Improving a nanobody against a MarR family regulator

The target is a bacterial DNA-binding transcriptional regulator of the MarR family.

Target sequence: MTVVLYSTILYSMEVEEIKTYGGFLISQIKQLQGRAFEKMLKESGIDAFNGAQGRILYVLWERESLTISEIGHLTSLAKTTLTGMLDRMEESGLVERTADKKNRRQVIISITDKARRYKEEYDSVSERMNELFYKGFKKEEVDVFEDMLRHIIGNLEE

Starting nanobody, numbered sequentially rather than by an antibody scheme: QVQLVESGGGLVQAGGSLRLSCAASGLTPFVKAMGWFRQAPGKEREFVAAIGYNGKTNYADSVKGRFTISRDNSKNTQYLQMNSLKPEDTAVYYCAAGWRYKFSSVDEVDYWGQGTQVTVSS

Predicted starting complex, target first:
């Protein structure tokens, strides 16, 4: 913390642009969290999918069937990345494609029984990850932090 | 498990004000907006107001200028300030949450609260 910088703000002088590090820190968190989560998946015996594929399954465990567009919005994955991941997941028997009954030009992605059986183990790994991620934080601090993250995501999506 | 709990409803004289609150718990990362719908006796549930996590708001024409929706940055709570209330505002008010930043119809809501009664007397 730079005391000189923040003391200037306290006197209600013209607020100058404050150097911030949130974007860089989020990039570091993503890399570190990603590696830790991959390790926890392997330690729990989950070999059927990696962490990135697990995030797609997490969405499908919440809603059993979704269009590719809906999955893209919910995961913030680029369409080309998502399509490639779904291809591999279908080859592995984790998801399947069917035609949308309301719009036959749209493809519905549905979770398979194979993938459904991993939900409890994945939830356990996710909880273990959250314990590490938020170690030393109070509940109130976590709530504020996640609210701020949702706000930033909202800014970036508009 | 997403839970939405409304409070602040009650009986008020025409021209008066009420503030509704909705506390959310168990919100999934998919929720993009919260808002309010209402249902008067014998009528369909209708949109009132919504606020996205990006801060953008939208309102039904019938409440513009009288109602204000807001969100507490430090809580998973949203508020509906209702001013200049009219007898036609009498309804059960439902907290709503959805996966879209804007919703204006019941089809676009993914989670509902239990509702709170607002009664505006003449």
């Amino acid at each position: 913390m730079t005391v000189v910088l923040y003391s200037t703000i306290l006197y209600s002088m013209e607020v100058e642009e404050i150097k911030t590090y949130g974007g860089f820190l989020i990039s570091q968190i993503k890399q570190l969290q990603g590696r830790a989560f991959e390790k926890m998946l392997k330690e729990s015996g989950i070999d059927a999918f990696n962490g990135a594929q697990g995030r797609i399954l997490y969405v499908l465990w919440e809603r059993e069937s979704l269009t590719i567009s809906e999955i893209g919005h919910l995961t913030s994955l680029a369409k080309t990345t998502l399509t490639g991941m779904l291809d591999r997941m279908e080859e592995s028997g984790l998801v399947e494609r069917t035609a949308d009954k309301k719009n036959r030009r749209q493809v519905i992605i549905s979770i398979t029984d194979k993938a459904r059986r991993y939900k409890e183990e994945y939830d356990s790994v996710s909880e273990r990850m959250n314990e590490l991620f938020y170690k030393g934080f109070k509940k109130e601090e976590v709530d504020v932090f996640e609210d701020m993250l949702r706000h930033i995501i909202g800014n970036l999506e508009e | 498990q997403v839970q939405l709990v409304e409070s602040g409803g009650g009986l008020v004289q025409a021209g008066g004000s009420l503030r509704l609150s909705c506390a959310a718990s168990g919100l999934t990362p998919f929720v993009k907006a919260m808002g309010w719908f209402r249902q008067a006796p014998g009528k369909e549930r209708e949109f009132v107001a919504a606020i996205g996590y990006n801060g953008k708001t939208n309102y039904a024409d019938s409440v513009k200028g009288r109602f204000t929706i807001s969100r507490d940055n430090s809580k998973n709570t949203q508020y509906l300030q209702m001013n200049s209330l009219k007898p036609e505002d009498t309804a059960v008010y439902y907290c709503a949450a959805g996966w879209r930043y804007k919703f204006s119809s019941v089809d676009e809501v993914d989670y509902w609260g239990q509702g709170t009664q607002v009664t505006v007397s003449s």

Every structure and binding outcome here is a computed prediction, with no measured affinity behind it.

What does Leu27Val/Pro29Arg/Tyr111Trp do to the starting design? The binder's Leu27 makes a backbone hydrogen bond to target Arg150, its Pro29 rests on target Tyr58, and its Tyr111 hydrogen-bonds to target Glu62. The variant ranks far worse and has no reliable modelled pose. Losing proline's rigidity may unsettle the CDR1 loop, but any of the mutations could be responsible.

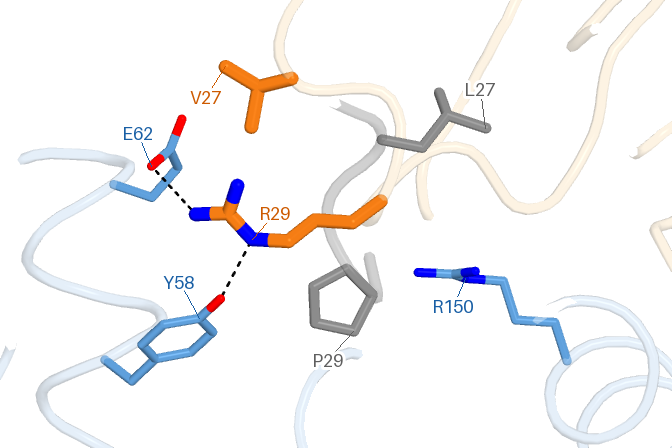
Pro29Arg and Leu27Val near target Tyr58, Glu62 and Arg150, with old side chains in gray, new ones in orange and target residues in blue. Dashes in these pictures mark polar contacts in a single prediction; the discussion ignores those that don't recur across predictions.

How does Gly52Ser/Trp99Tyr fare? The binder's Gly52, in CDR2, has no lasting target contact, while its Trp99, in CDR3, lies against target Glu62, Arg63 and Leu74. The ranking is essentially unchanged, so the starting design remains the running best. Ser52 also finds no steady partner, Tyr99 keeps target Arg63 and Leu74, and binder Asn54 gains a hydrogen bond to the backbone of target Gly154. A smaller aromatic ring seems able to do much of tryptophan's work.

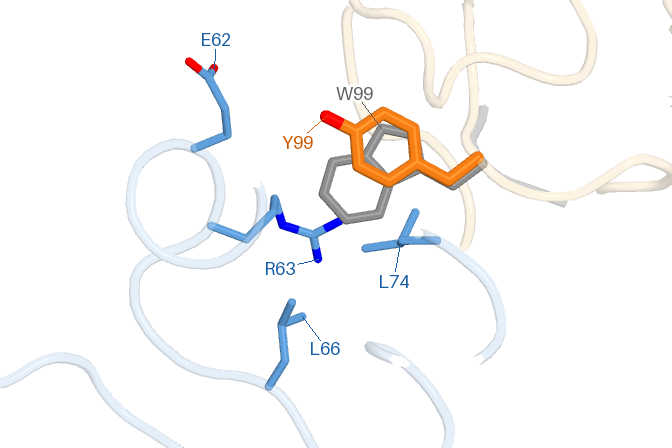
Trp99Tyr with target Glu62, Arg63, Leu66 and Leu74.

What about Tyr53Gln/Asp110Leu? The binder's Tyr53 leans on target Arg150, and its Asp110 forms a salt bridge with target Arg63. The pair is predicted to diminish binding. No dependable structure emerges, though giving up a ring against one arginine and a negative charge beside another is a plausible cost.

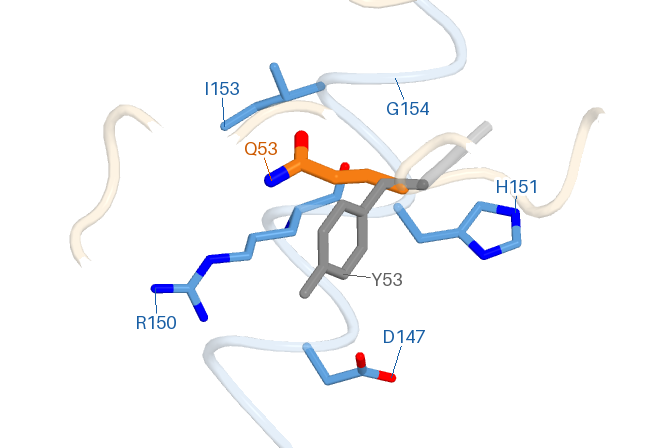
Tyr53Gln with target Asp147, Arg150 and His151.

Where does Lys32Arg/Arg100Tyr lead? The binder's Lys32 makes a salt bridge with target Glu157, and its Arg100 has no steady partner. This variant ranks far better and becomes the running best. Arg32 keeps the bridge and also lies against that glutamate, Tyr100 settles on target His73, and binder Trp99 gains a backbone hydrogen bond to the same histidine. Arginine's broad tip and the new ring probably improve the fit, though their shares cannot be separated.

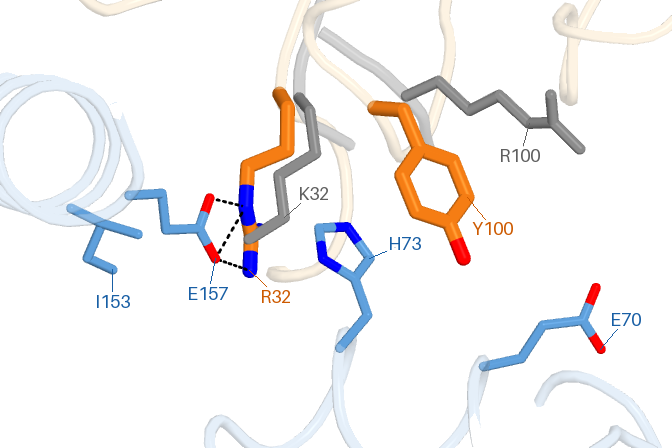
Lys32Arg and Arg100Tyr with target Glu70, His73, Ile153 and Glu157.

What happens with Pro29Leu/Tyr101Leu? The binder's Pro29 touches target Tyr58, while its Tyr101 covers target Gly154 and Glu157 and hydrogen-bonds to the glycine's backbone. The result ranks far worse. Leu29 still meets target Tyr58, but Leu101 only grazes target Gly154 and Glu158. The nanobody shifts, parting its Phe30 from target Glu62 and breaking the salt bridge from its Lys56 to target Glu158. Leucine offers neither proline's stiffness nor tyrosine's polar tip, and both may matter.

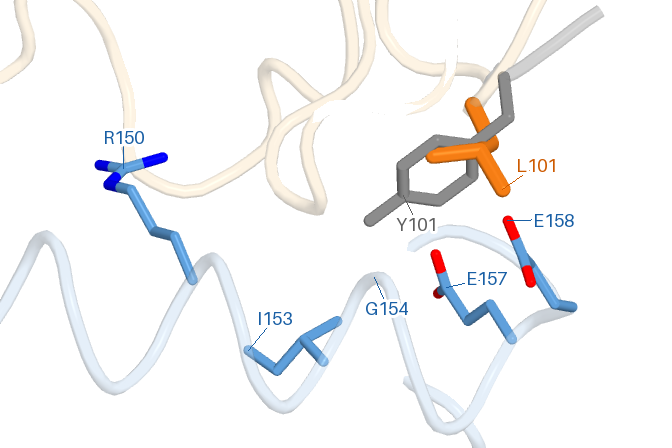
Tyr101Leu with target Gly154, Glu157 and Glu158.

How does Arg32Asp/Tyr53Phe compare? The binder's Arg32 pairs with target Glu157, and its Tyr53 sits on target Arg150. These mutations are predicted to diminish binding greatly, and the pose is uncertain. Aspartate is the likelier cause, since it puts a negative charge near a glutamate, whereas phenylalanine preserves the ring.

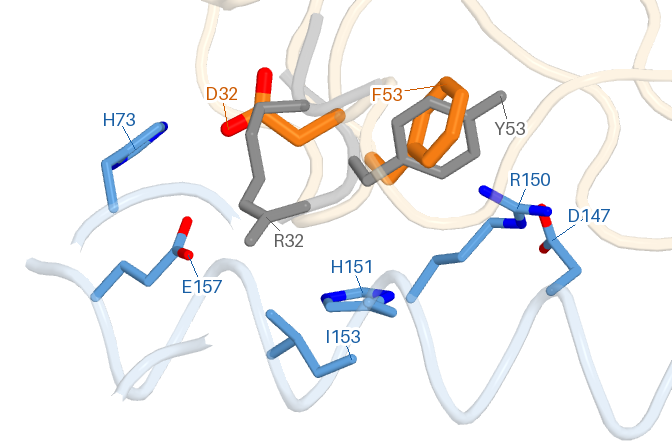
Arg32Asp and Tyr53Phe with target His73, Arg150 and Glu157.

What would you expect of Pro29Glu/Phe30Tyr? Both CDR1 residues touch target Tyr58, and Phe30 also reaches target Val59, Glu62 and Leu74. The variant ranks far worse. Glu29 only brushes target Tyr58 and Arg150, and Tyr30 retains just target Val59 and Leu74. Despite some new contacts elsewhere, binder Thr28 and Tyr101 lose their hydrogen bonds to target Arg150 and Gly154, respectively. A loop that sits differently without its proline could explain this.

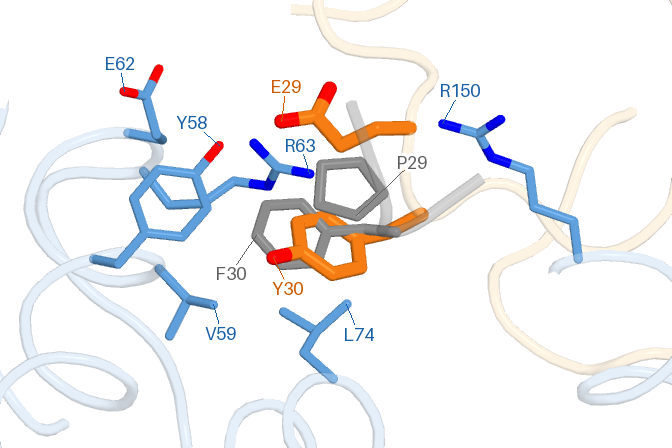
Phe30Tyr and Pro29Glu with target Tyr58, Val59, Glu62, Leu74 and Arg150.

And Pro29Gln/Phe30Tyr, which alters the same contacts with target Tyr58, Val59, Glu62 and Leu74? It too ranks far worse, this time without a trustworthy pose. Glutamine is neutral, so added charge cannot explain both results. The missing proline is a suspect, although the two variants also share Tyr30.

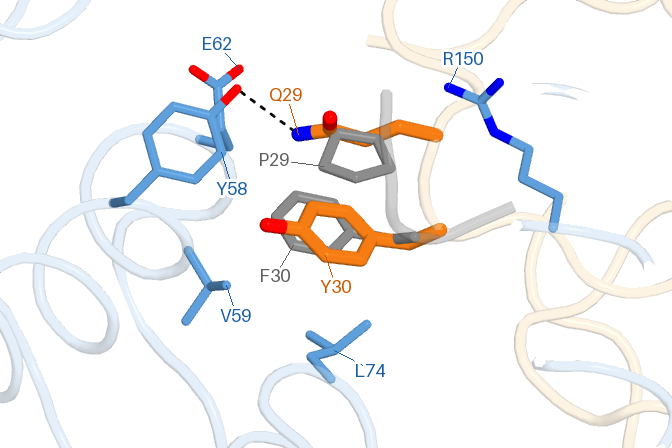
Phe30Tyr and Pro29Gln with target Tyr58, Val59, Glu62 and Leu74.

What comes of Asn54Asp/Tyr111Trp? The binder's Asn54 touches target Gly154 and hydrogen-bonds to target Glu158, while its Tyr111 bonds to target Glu62. The design ranks worse. Asp54 lies against the same residues, bringing its negative charge close to the glutamate's. Trp111 loses the hydrogen bond and merely skims target Arg63, and binder Tyr101 loses its bond to target Gly154. Repulsion and lost bonds probably both contribute.

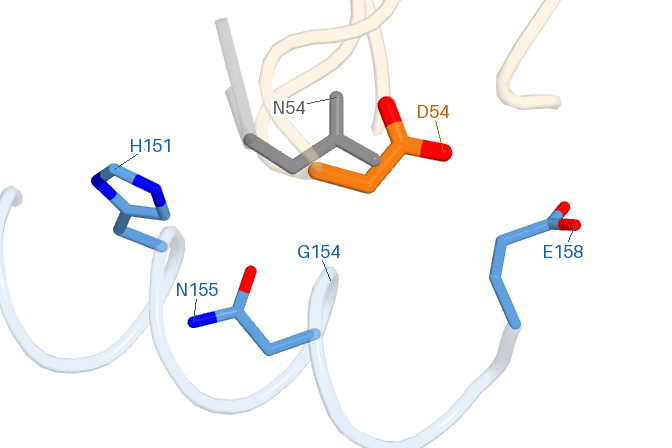
Asn54Asp with target His151, Gly154, Asn155 and Glu158.

How does the design respond to Arg32Trp/Tyr53Phe/Trp99Ile? The binder's Arg32 and Tyr53 engage target Glu157 and Arg150, respectively. Its Trp99 spans target Arg63, Leu66 and Leu74 and makes a backbone bond to target His73. The combination is predicted to diminish binding sharply and gives no credible pose. Removing both a salt bridge and a broad aromatic surface may be the reason.

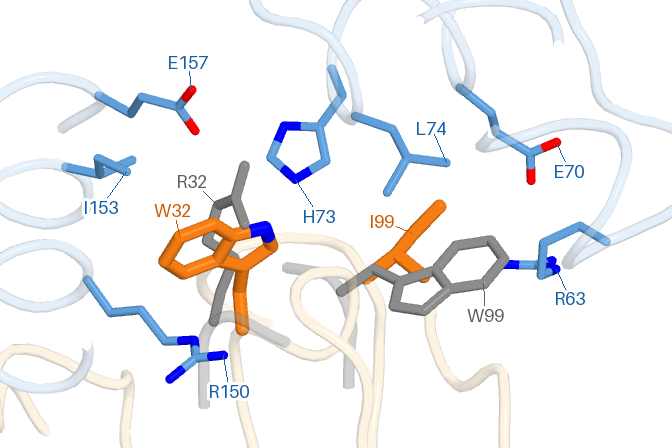
Trp99Ile and Arg32Trp with target Arg63, His73, Leu74 and Glu157.

What does Thr28Ile/Tyr53Arg bring? Both original residues contact target Arg150, Thr28 through a backbone hydrogen bond and Tyr53 by lying against it. The variant ranks far worse and cannot be placed reliably. An arginine facing the target's arginine may be repelled, though Ile28 could also disturb CDR1.

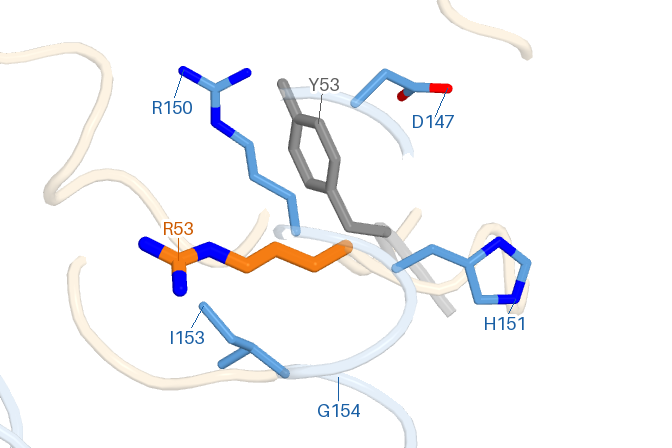
Tyr53Arg with target Asp147, Arg150 and His151.

Where does Thr28Gly/Arg32Tyr/Tyr101Phe land? The binder residues being replaced bond to target Arg150, Glu157 and Gly154, respectively. It ranks worse than the running best. Gly28 hardly reaches target Arg150, Tyr32 has no stable contact, and Phe101 rests on target Glu158. Binder Pro29 and Val31 pick up contacts, but binder Arg71, Asp110 and Tyr111 lose their links to target Asp147, Arg63 and Glu62. This suggests that the polar contacts help hold one another in register.

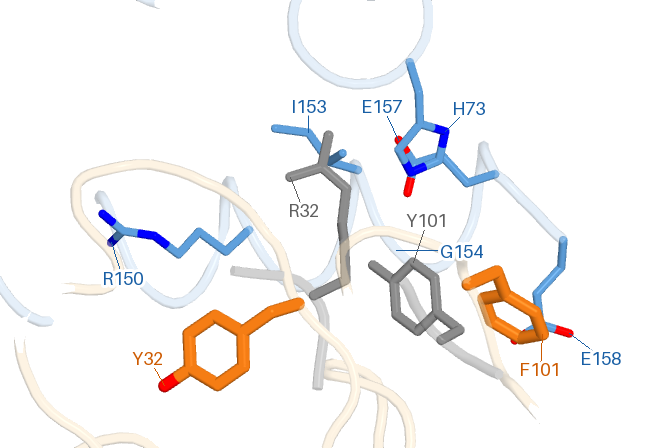
Tyr101Phe and Arg32Tyr with target Gly154, Glu157 and Glu158.

What follows from Pro29Asn/Asn54Asp/Tyr100Ser? The binder's Pro29 meets target Tyr58, its Asn54 meets target Gly154 and Glu158, and its Tyr100 meets target His73. The ranking is far worse, with no convincing pose to inspect. A looser loop, an acid near a glutamate and a missing ring are all possible causes.

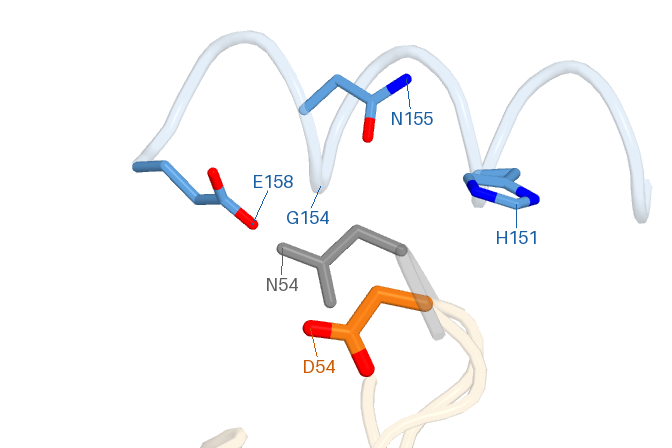
Asn54Asp beside target His151, Gly154, Asn155 and Glu158.

How about Asn54Lys/Tyr111Phe? The binder's Asn54 and Tyr111 hydrogen-bond to target Glu158 and Glu62, respectively. The pair is predicted to diminish binding greatly, and the pose is unresolved. Lysine might seem a natural partner for glutamate, but it may be too long here, and phenylalanine lacks tyrosine's bonding hydroxyl. Neither explanation is tested alone.

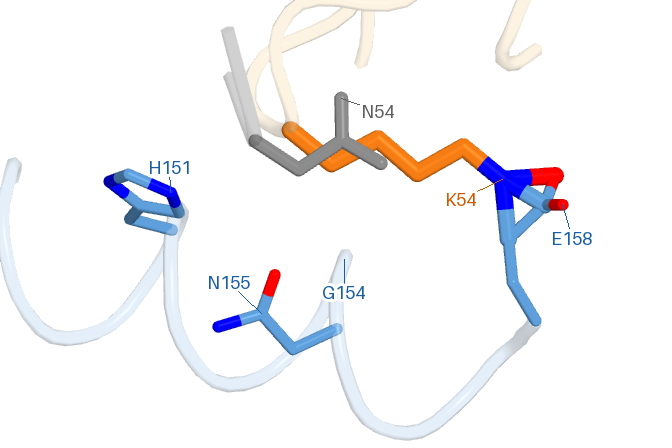
Asn54Lys with target His151, Gly154, Asn155 and Glu158.

What is the effect of Phe30Tyr/Tyr101Gln? The binder's Phe30 nestles among target Tyr58, Val59, Glu62 and Leu74, and its Tyr101 bonds to target Gly154 while touching target Glu157. The variant ranks better and takes over as the running best. Tyr30 keeps the same neighbors, Gln101 stays against the glycine and hydrogen-bonds to target Glu157, and binder Arg32 gains contact with target Ile153. A hydrogen-bond donor may matter more than a ring at position 101. Tyr30 is tolerated here, which points toward proline loss in the earlier variants that carried it.

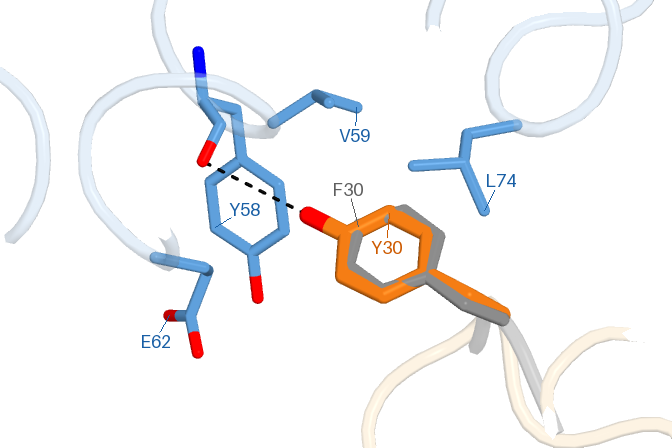
Phe30Tyr with target Tyr58, Val59, Glu62 and Leu74.

How does Asn54Asp/Trp99Met/Tyr100Ser turn out? The binder's Asn54 now bonds to target His151 and Glu158, its Trp99 engages target Arg63, Leu66, His73 and Leu74, and its Tyr100 rests on target His73. This one ranks far worse. Asp54 only brushes target His151 and Asn155, Met99 keeps just target Arg63, and Ser100 makes no lasting contact. Binder Tyr30 also parts from target Glu62. The smaller CDR3 side chains probably cannot cover the surface that the rings do, and the aspartate may add to the cost.

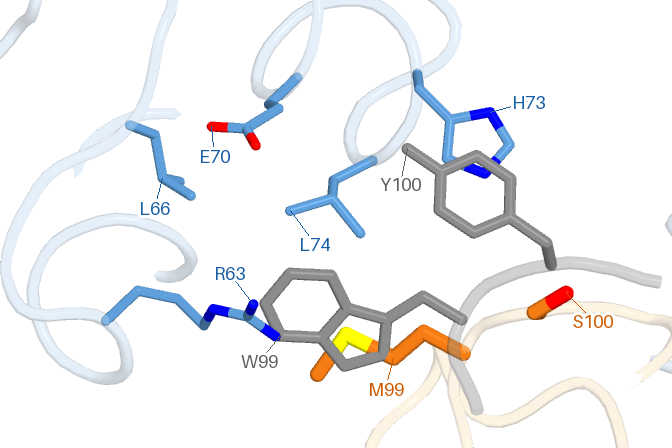
Trp99Met and Tyr100Ser with target Arg63, Leu66, His73 and Leu74.

What do you make of Tyr30Lys/Tyr53Phe/Gly98Ala? The binder's Tyr30 touches target Tyr58, Val59, Glu62 and Leu74, its Tyr53 lies on target Arg150, and its Gly98 has no steady target contact. The combination is predicted to boost binding and becomes the running best. Lys30 gives up target Tyr58, keeps the other neighbors and adds a salt bridge with target Glu62. Phe53 stays on the arginine, and Ala98 still has no steady partner. Binder Arg32 gains a hydrogen bond to the backbone of target His73, and binder Tyr111 presses against target Glu62. Lysine's greasy stem and charged tip plausibly suit this mixed patch, but no single mutation can be credited.

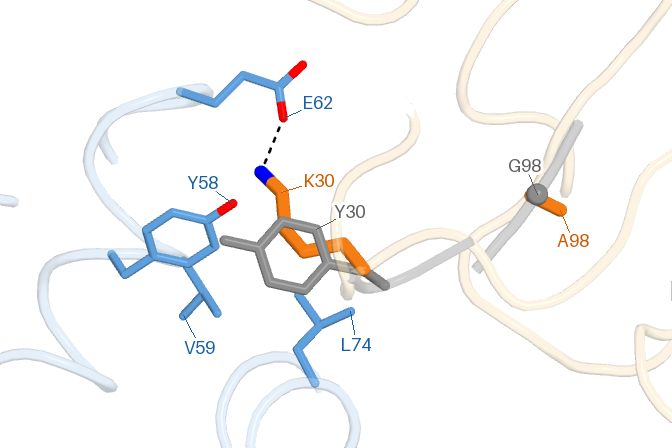
Tyr30Lys and Gly98Ala with target Tyr58, Val59, Glu62 and Leu74.

That variant is the best overall, ranking far better than the start and with a confidently predicted interface. Relative to the start, it carries Phe30Lys/Lys32Arg/Tyr53Phe/Gly98Ala/Arg100Tyr/Tyr101Gln.

Final sequence: QVQLVESGGGLVQAGGSLRLSCAASGLTPKVRAMGWFRQAPGKEREFVAAIGFNGKTNYADSVKGRFTISRDNSKNTQYLQMNSLKPEDTAVYYCAAAWYQKFSSVDEVDYWGQGTQVTVSS

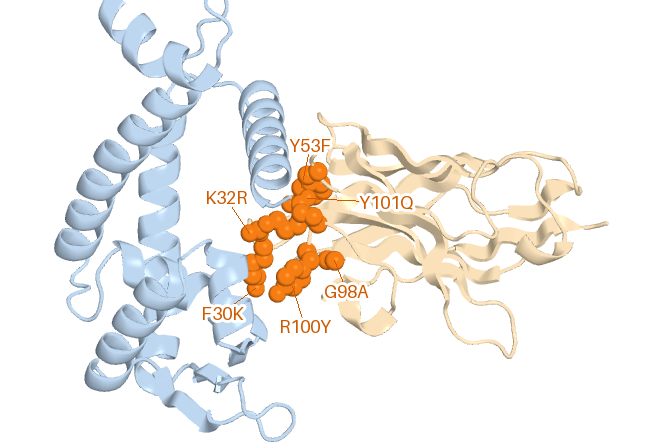
The final complex, with the target in pale blue, the binder in pale orange and side chains that differ from the start as orange spheres.

The predictions favor a binder that meets this target's acidic residues with positive charges and hydrogen-bond donors. Binder Lys30, Arg32, Lys56 and framework Arg71 form salt bridges with target Glu62, Glu157, Glu158 and Asp147, respectively. Neutral donors complete the network, with binder Asn54 bonding to target Glu158, Gln101 to target Glu157 and Tyr111 to target Glu62.

They also favor rings at particular binder positions: phenylalanine or tyrosine at 53 against target Arg150, tryptophan or perhaps tyrosine at 99 over target Arg63 and Leu74, and tyrosine at 100 on target His73. In CDR1 they favor keeping Pro29 on target Tyr58 and the backbone bonds from Leu27 and Thr28 to target Arg150, while position 30 accepts a ring or lysine.

What to avoid is less certain, because every variant combines mutations. Still, all that replace binder Pro29 rank far worse, and all that replace Asn54 or Tyr111 lose ground. The predictions likewise lean against removing the positive charge at binder position 32, the rings at 53, 99 and 100, or the hydrogen-bond donor at 101, and against placing an acid beside target Glu157 or Glu158.